Engineer: A tryptophan sits among the tyrosines and arginines of this site, on an RNA polymerase sigma factor from Gammaproteobacteria. These are the sequences.

Target: MIPEVERDLIRRARSGSLDAFDALMRAHQDRLYRFVLVRGASSADAQDIVQDTFLAAWRYLDGYRERWRFSTWLYTIARRQASGRRMDHAELPESLVDPGDGPDQAASAGQRRENIWPVARKLLPSDWFGVLWLYYAEDRKTGEIARILGRSAAWVKVTLHRSRKRLAELIDAADWLPEEVVSK

Starting binder, a 93-residue minibinder: SLKEAKKELINLFKQILKDAKGILKEYKQDKKELKKLKKKGASDGEIGHAEFEVDDALDTYQNNIQDLVVVKALIDLVDAKIDGGDDDDDDDD

The two are predicted to dock like this:
Amino acid sequence: MIPEVERDLIRRARSGSLDAFDALMRAHQDRLYRFVLVRGASSADAQDIVQDTFLAAWRYLDGYRERWRFSTWLYTIARRQASGRRMDHAELPESLVDPGDGPDQAASAGQRRENIWPVARKLLPSDWFGVLWLYYAEDRKTGEIARILGRSAAWVKVTLHRSRKRLAELIDAADWLPEEVVSK
Amino acid sequence: SLKEAKKELINLFKQILKDAKGILKEYKQDKKELKKLKKKGASDGEIGHAEFEVDDALDTYQNNIQDLVVVKALIDLVDAKIDGGDDDDDDDD
Repeated sequence: MIPEVERDLIRRARSGSLDAFDALMRAHQDRLYRFVLVRGASSADAQDIVQDTFLAAWRYLDGYRERWRFSTWLYTIARRQASGRRMDHAELPESLVDPGDGPDQAASAGQRRENIWPVARKLLPSDWFGVLWLYYAEDRKTGEIARILGRSAAWVKVTLHRSRKRLAELIDAADWLPEEVVSK
Repeated sequence: SLKEAKKELINLFKQILKDAKGILKEYKQDKKELKKLKKKGASDGEIGHAEFEVDDALDTYQNNIQDLVVVKALIDLVDAKIDGGDDDDDDDD
């Protein structure tokens, strides 16, 4: 969505336009849904969390200020809506992980590990995976990630470093060991 | 090395503690803003958002405190391994 179009939709939605808010929802719902799945929700729970997020966003819209991007604000609400729900850490569908969303798409042709997300999902703790996804798949800065996840920026920075290191170690071990052994 | 791992964990603890103090300030400011908005009769949307910000700041603070607890426990575990390993090198029997 073009930033000028988004600002206009937000202005009109604040004035009570349901059509403008519906356009905002449609522009953000797929990425928000993917984020909720990344955090471990089932498909059914993710749909409910997305719906509840937009209901809360509509209710809170008068207070939204452009200090954070609208998507960042939505993600913060979604984290809070998911709070207290049982997370099953369901596997990501391969159709959900689009190679074109990756931050290193131009380099992926030279690397055989461009579909790293399902592997990273299995091998990393859920909150480490969330940091990795937001940084690389969504190209977000660590301060923004800290806001989205409700953690300190220091924790995010160290967790990003540890996630990269741990994943590199486990992928090297997986290349050496049979897949049955690694998947356990 | 274990000694280098301990140094890194202590630095992380200090950085998270600094962030937690900043978040506590934000929480206190958010509570004051919420009270101000309620006194002046602000819209339900403004009050609802301010309530969300207060709850979110508190949640973020609590997450930081939990992170400090975990990091402190890791420092203690590393300390125990250093003492057990390094002291054993000096035992000559």

Analyst: That is the target's Trp73, near its Tyr60. The site also takes in Arg79, Arg80 and a stretch from Arg147 to Arg162, and the binder meets it mainly with two helices. Every structure and outcome here is computed, and nothing is measured.

Engineer: The binder's Asp67, on helix 2, forms a salt bridge with the target's Arg151 and lies against Trp155. Would Asp67Glu be preferred over the starting design?

Analyst: No, the starting design is predicted to bind far better. The mutant has no reliable docked position. Glutamate keeps the charge but is one carbon longer, so spacing may matter here.

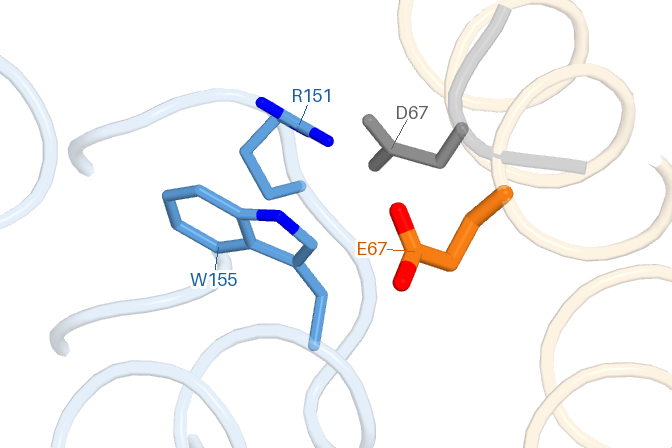
Asp67Glu beside the target's Arg151 and Trp155, with the old side chain gray, the new one orange and target residues blue. Each close-up shows one of several predicted models, with close polar atoms joined by dashes; the description keeps to bonds found in a majority of the models.

Engineer: The binder's His49, on helix 2, nestles against the target's Tyr60, Gly63 and Trp73, hydrogen bonding to Trp73 and the Gly63 backbone. True or false: His49Gln changes binding very little.

Analyst: False; predicted binding deteriorates sharply, and no dependable complex emerges. Glutamine can hydrogen bond too, but it probably cannot replace a flat ring that holds its polar atoms in place among aromatic neighbors.

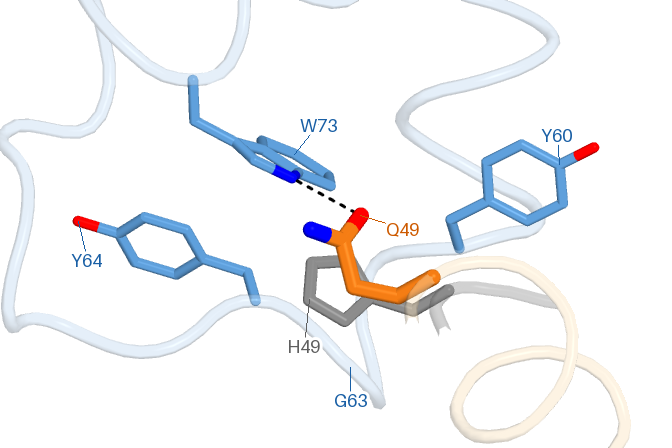
His49Gln with the target's Tyr60, Gly63, Tyr64 and Trp73.

Engineer: On binder helix 1, Asp19 touches the target's Ser152 and hydrogen bonds to the backbone of Ala153 and Ala154. Is Asp19Asn worth it?

Analyst: Probably not; binding is predicted to fall steeply, with the binder's placement left uncertain. Those alanines begin a target helix, where exposed backbone NH groups welcome a negative charge. Asparagine has the shape but likely makes a poorer cap.

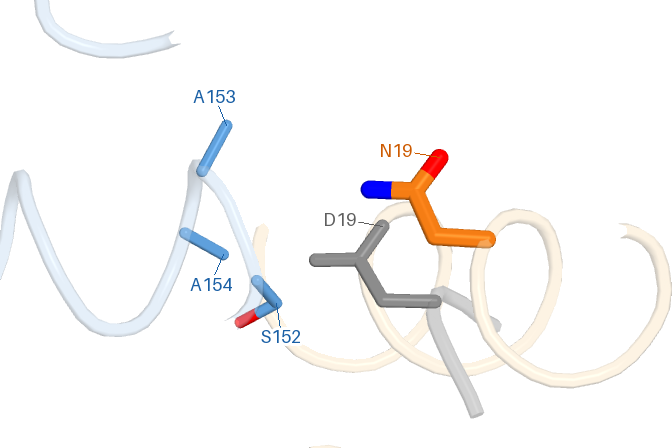
Asp19Asn at the target's Ser152, Ala153 and Ala154.

Engineer: Gly48, in binder helix 2, only grazes the target's Tyr60. Is Gly48Ala a stronger or weaker binder than the starting design?

Analyst: Stronger, by prediction, so it becomes the current lead. The new methyl rests on the target's Arg59 and Tyr60. Elsewhere, binder Ile16 meets target Ser152, and binder Glu26 pairs with target Arg67. Alanine plausibly fills a small gap while steadying the helix.

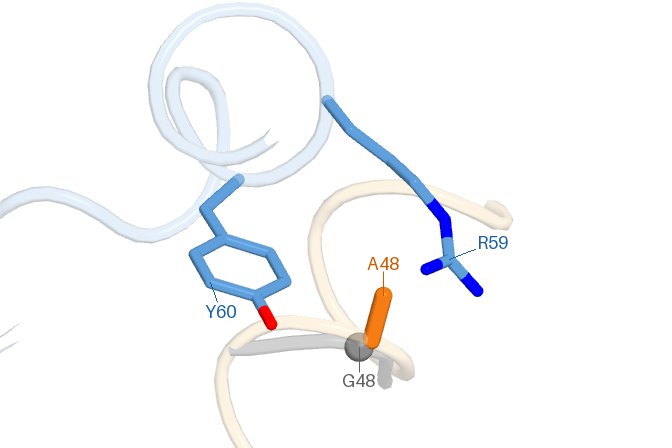
Gly48Ala next to the target's Arg59 and Tyr60.

Engineer: With Ala48 beside it, binder His49 still has the same contacts with the target's Tyr60, Gly63 and Trp73. Does His49Gln improve binding over the current lead?

Analyst: No, predicted binding declines heavily, again without a trustworthy arrangement. The neighboring alanine apparently cannot make up for losing the ring.

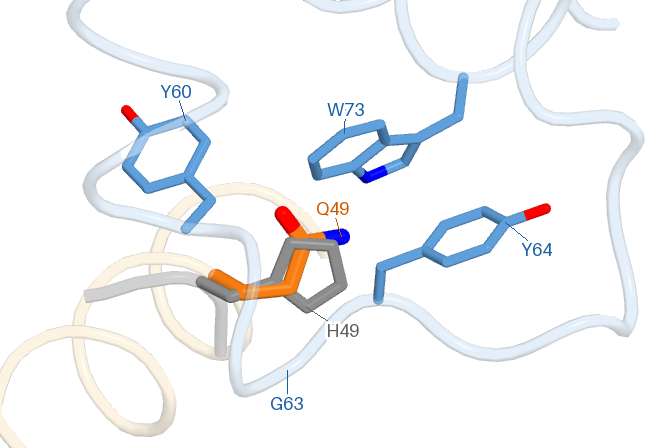
His49Gln among the target's Tyr60, Gly63, Tyr64 and Trp73.

Engineer: In the current lead, Asp56 on helix 2 forms salt bridges with the target's Arg79 and Arg80 and leans on Arg80. Is Asp56Asn a tighter or looser binder?

Analyst: Much tighter in the predictions, and it takes over as the current lead, keeping Ala48. Asn56 simply hydrogen bonds to target Arg79. The contacts alone don't explain the gain. Perhaps, with the binder's Glu53, Asp55 and Asp59 close by, another negative charge costs more in repulsion and lost hydration than its salt bridges repay.

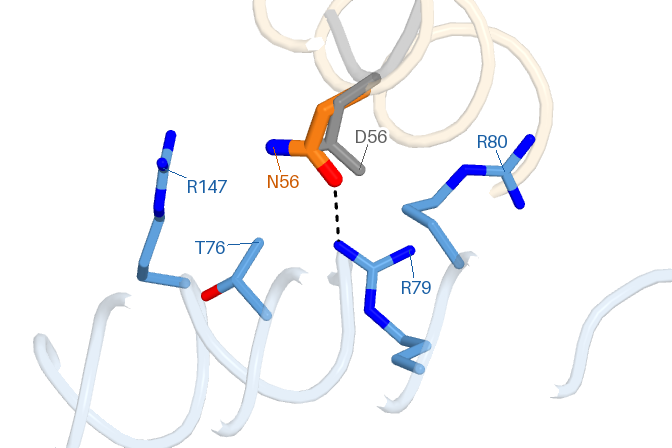
Asp56Asn near the target's Thr76, Arg79, Arg80 and Arg147.

Engineer: Binder Asp67 still pairs with the target's Arg151 and touches Trp155. On this background, would Asp67Glu be preferred?

Analyst: No, the current lead is expected to bind better. This time the mutant docks, keeps both partners and adds hydrogen bonds to target Ser152, while binder Asn56 gains contact with target Arg80. But the binder's Ile16 loses its contact with Ser152, and its Asp19 loses a hydrogen bond there. The longer side chain seems to gain its contacts at the expense of helix 1.

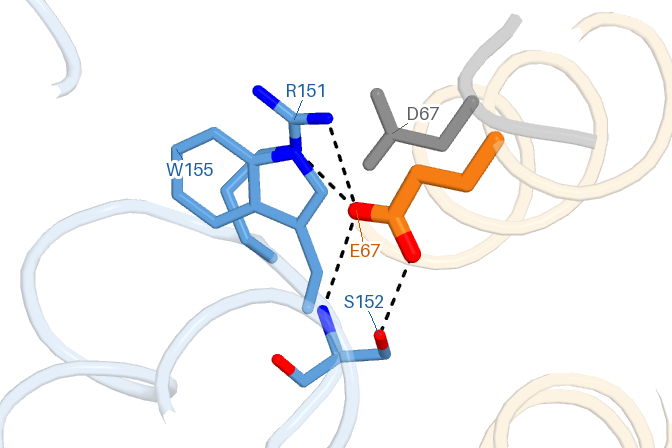
Asp67Glu with the target's Arg151, Ser152 and Trp155.

Engineer: Thr60 on binder helix 2 sits against the target's Gly150. True or false: Thr60Leu changes binding very little.

Analyst: False; computed binding deteriorates badly, and the complex has no convincing geometry. Glycine lets a partner come right up to the backbone, so there may be no room for anything much bigger than threonine.

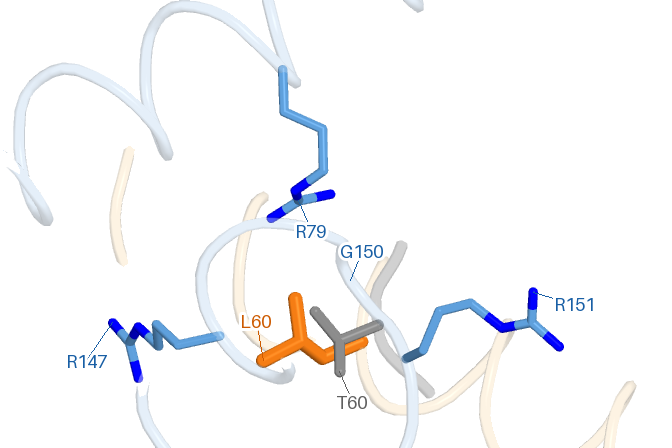
Thr60Leu by the target's Arg79, Arg147, Gly150 and Arg151.

Engineer: Gly45, early in binder helix 2, brushes the target's Arg59, Tyr60, Asp62 and Gly63. Is Gly45Tyr worth it?

Analyst: Probably not; a large drop in binding is predicted. The tyrosine reaches target Arg59, but the binder's Ser43 and Glu46 lose hold of target Asp62, and Glu46 also loses its salt bridge to target Arg65. The ring likely props this end of the helix away from the surface.

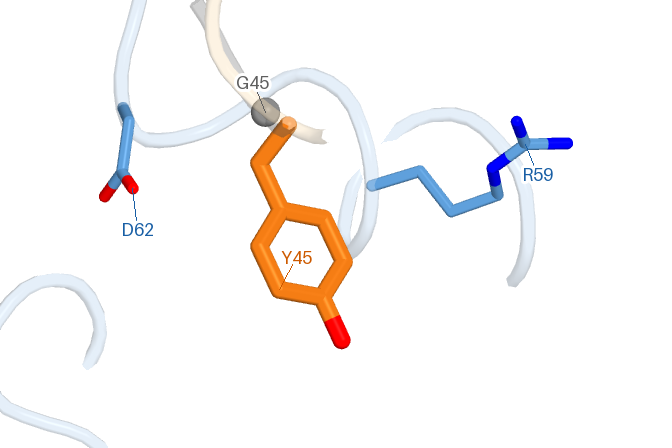
Gly45Tyr facing the target's Arg59 and Asp62.

Engineer: Leu9 on binder helix 1 hardly reaches the target's Arg162. Is Leu9Trp stronger or weaker than the current lead?

Analyst: Neither; it is predicted to be about on par, so Leu9 stays. The indole does lie against Arg162, but contact with a flexible arginine at the rim may be worth little.

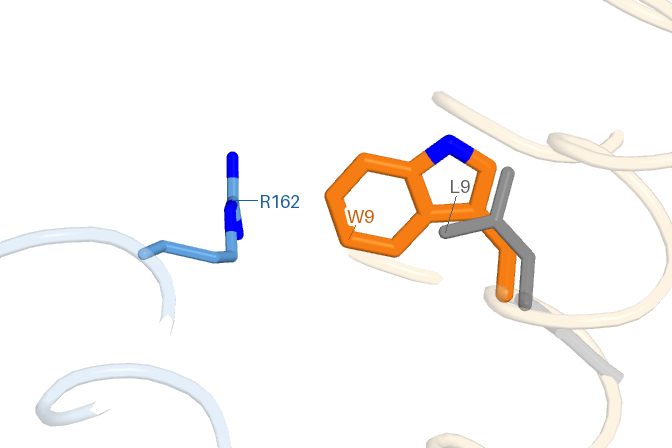
Leu9Trp alongside the target's Arg162.

Engineer: Now Gln15Ala, Glu46Lys and Leu74Glu together. Binder Gln15, on helix 1, skims the target's Ala154. On helix 2, Glu46 touches target Asp62 and pairs with Arg65, while Leu74 has no lasting contact. Does binding improve?

Analyst: Yes, predicted binding improves, and all three mutations join Ala48 and Asn56 in the current lead. Ala15 is only loosely near the target's Ser152 and Ala154. Lys46 keeps the Asp62 contact but gives up the Arg65 bridge, Glu74 forms a salt bridge with target Arg162, and binder Ile16 now reaches target Trp155. The new charge pair could help, as could a lysine near an aspartate, but no single mutation can be credited.

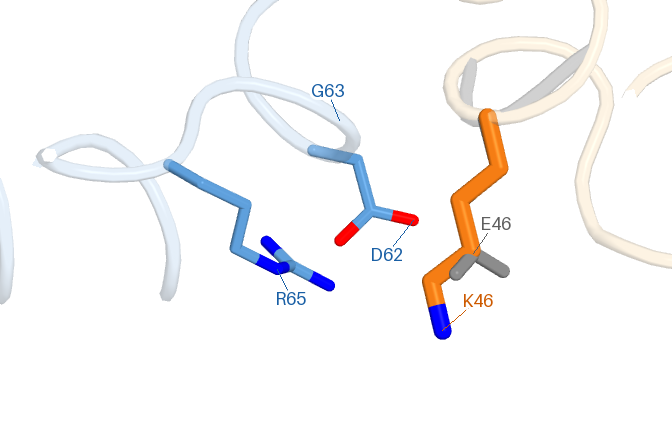
Glu46Lys near the target's Asp62, Gly63 and Arg65.

Engineer: Take Ala48Ile, His49Asp and Glu74Ala together. Binder Ala48 rests on the target's Tyr60, His49 engages Tyr60, Gly63 and Trp73, and Glu74 pairs with Arg162. Tighter or looser than the current lead?

Analyst: Far looser, as modelled, with no credible binding mode. Losing the histidine is a reasonable suspect, given the glutamine mutants, but the bulkier isoleucine and the removal of an acid could also contribute.

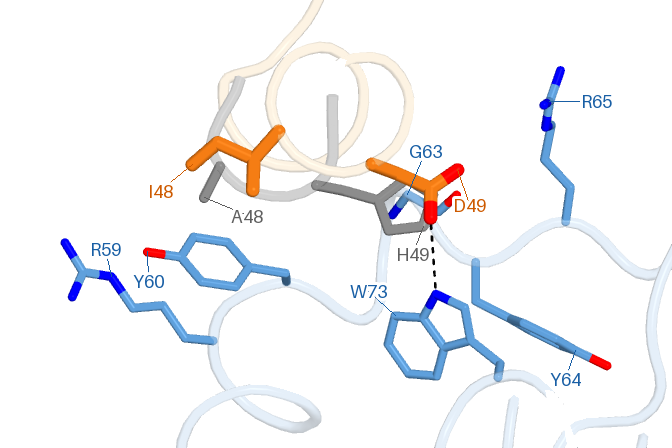
His49Asp and Ala48Ile with the target's Arg59, Tyr60, Gly63, Tyr64, Arg65 and Trp73.

Engineer: Asn64 on binder helix 2 touches the target's Ser152 and hydrogen bonds to its backbone. Would Asn64Gln be preferred?

Analyst: No; neither is predicted to bind better, and Asn64 stays. Glutamine lies against the target's Arg151 and Ser152 without that hydrogen bond, and binder Asp19 loses its bond to the backbone of target Ala154. Broader packing may roughly offset those losses.

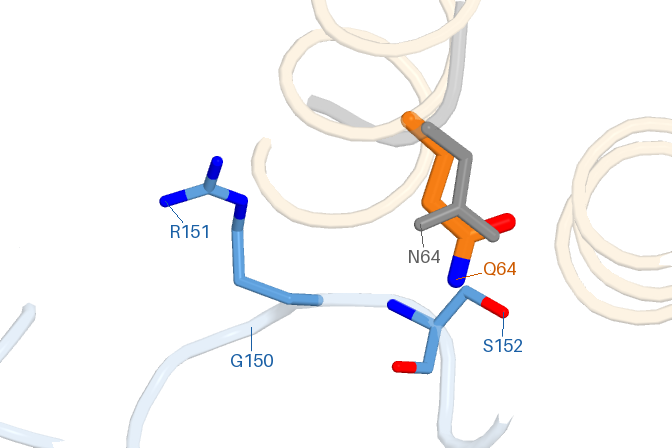
Asn64Gln at the target's Gly150, Arg151 and Ser152.

Engineer: Consider Leu12Asn, Ala15Ser and Thr60Arg together. On binder helix 1, Leu12 covers the target's Ala154 and Val158, and Ala15 grazes Ser152 and Ala154. Thr60 meets target Gly150. True or false: binding changes very little.

Analyst: False; predicted binding deteriorates greatly. Asn12 keeps only Val158, and Ser15 scarcely meets Ala154. Arg60 still touches Gly150 but brings a positive charge close to target Arg147. Binder Asp19 also loses its hydrogen bond to target Ser152, and binder Glu26 its bridge to target Arg67. Charge repulsion and a polar group on a greasy patch are both plausible causes, though they can't be separated.

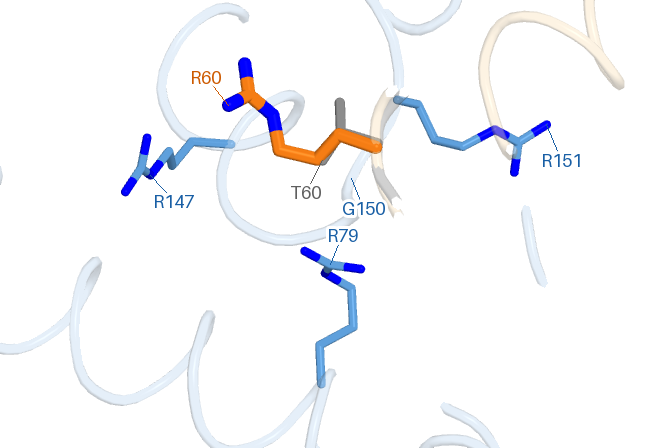
Thr60Arg among the target's Arg79, Arg147, Gly150 and Arg151.

Engineer: Glu53 on binder helix 2 forms a salt bridge with the target's Arg147. Is Glu53Gln worth it?

Analyst: Not for binding; little change is expected, so Glu53 remains. Gln53 makes no persistent contact, but binder Glu26 switches from the target's Arg67 to Arg147, which may cushion the loss.

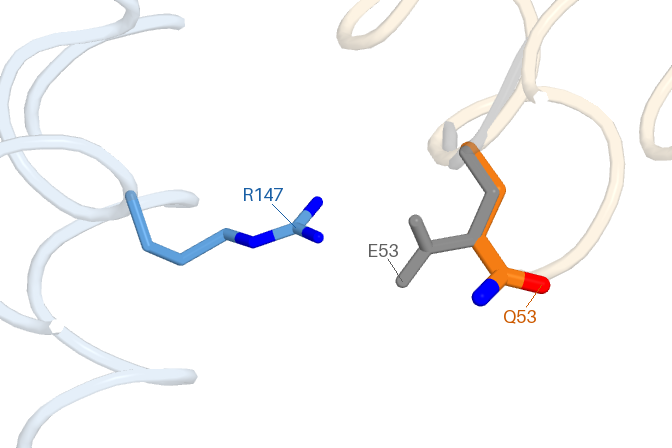
Glu53Gln and the target's Arg147.

Engineer: Binder Asn56 hydrogen bonds to the target's Arg79. Is Asn56Trp stronger or weaker than the current lead?

Analyst: Neither, about level in the predictions, and Asn56 is retained. Tryptophan trades that bond for packing on the target's Thr76 and Arg147, plus a hydrogen bond to the Arg147 backbone. Two such different neutral residues faring alike suggests that the earlier gain comes mainly from removing aspartate's charge.

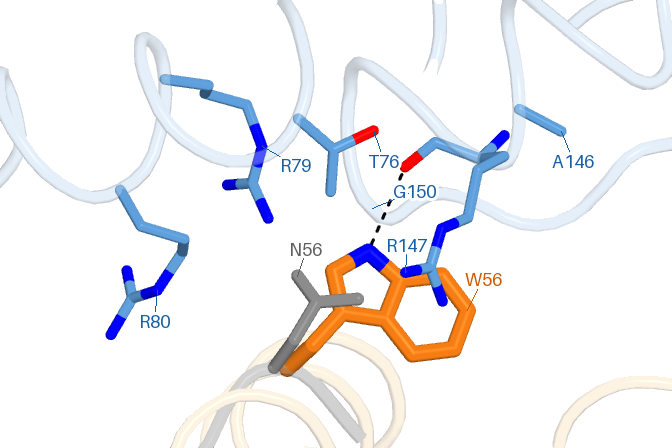
Asn56Trp with the target's Thr76, Arg79, Arg80, Ala146, Arg147 and Gly150.

Engineer: Binder Ala48 rests on the target's Tyr60. Does Ala48Val improve binding over the current lead?

Analyst: No, predicted binding is on a par, so alanine stays. Valine touches the same tyrosine and finds no new partner. A methyl seems enough to collect what this spot offers.

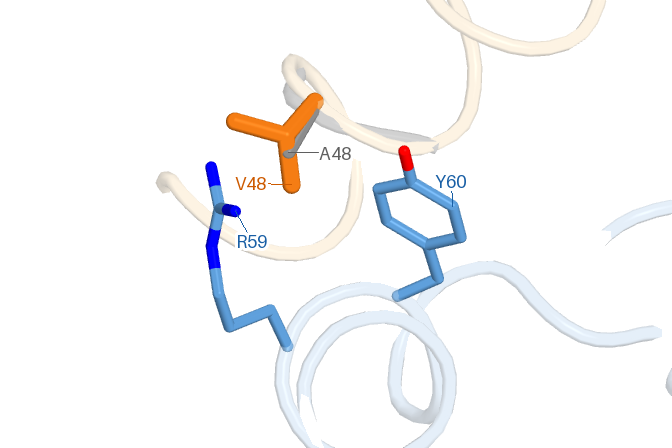
Ala48Val beside the target's Arg59 and Tyr60.

Engineer: Which design comes out best overall?

Analyst: The one carrying Gln15Ala, Glu46Lys, Gly48Ala, Asp56Asn and Leu74Glu. It is predicted to bind far better than the starting design, and its interface is modelled with confidence.

Its sequence is: SLKEAKKELINLFKAILKDAKGILKEYKQDKKELKKLKKKGASDGKIAHAEFEVDNALDTYQNNIQDLVVVKAEIDLVDAKIDGGDDDDDDDD

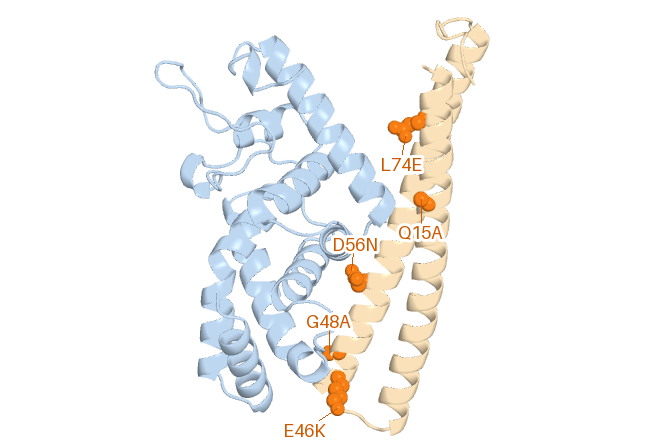
The whole final complex, with the target pale blue, the binder pale orange and the side chains that differ from the start as orange spheres.

Engineer: So what does this target want from a binder?

Analyst: The predictions favor histidine at binder position 49, against the target's Tyr60, Gly63 and Trp73, and aspartate at 19, capping the target helix at Ala153 and Ala154. At 67 they prefer the shorter aspartate for reaching target Arg151. Binder position 48 suits alanine or valine against target Tyr60, and 56 suits a neutral residue, even beside arginines.

The best model also has the binder's Phe52 on the target's Tyr60, Thr76, Ile77 and Arg80, and its Leu12 and Ile16 on the stretch from Ser152 to Val158. The binder's Asp55, Asp59 and Glu74 pair with target arginines. None of these is tested by itself.

The predictions argue against replacing the binder's His49, neutralizing its Asp19, or adding bulk at Gly45 and Thr60, where it lies close to the target. Larger side chains at binder positions 9 and 64 bring no predicted gain, so an added contact or salt bridge is not by itself a sign of a better design.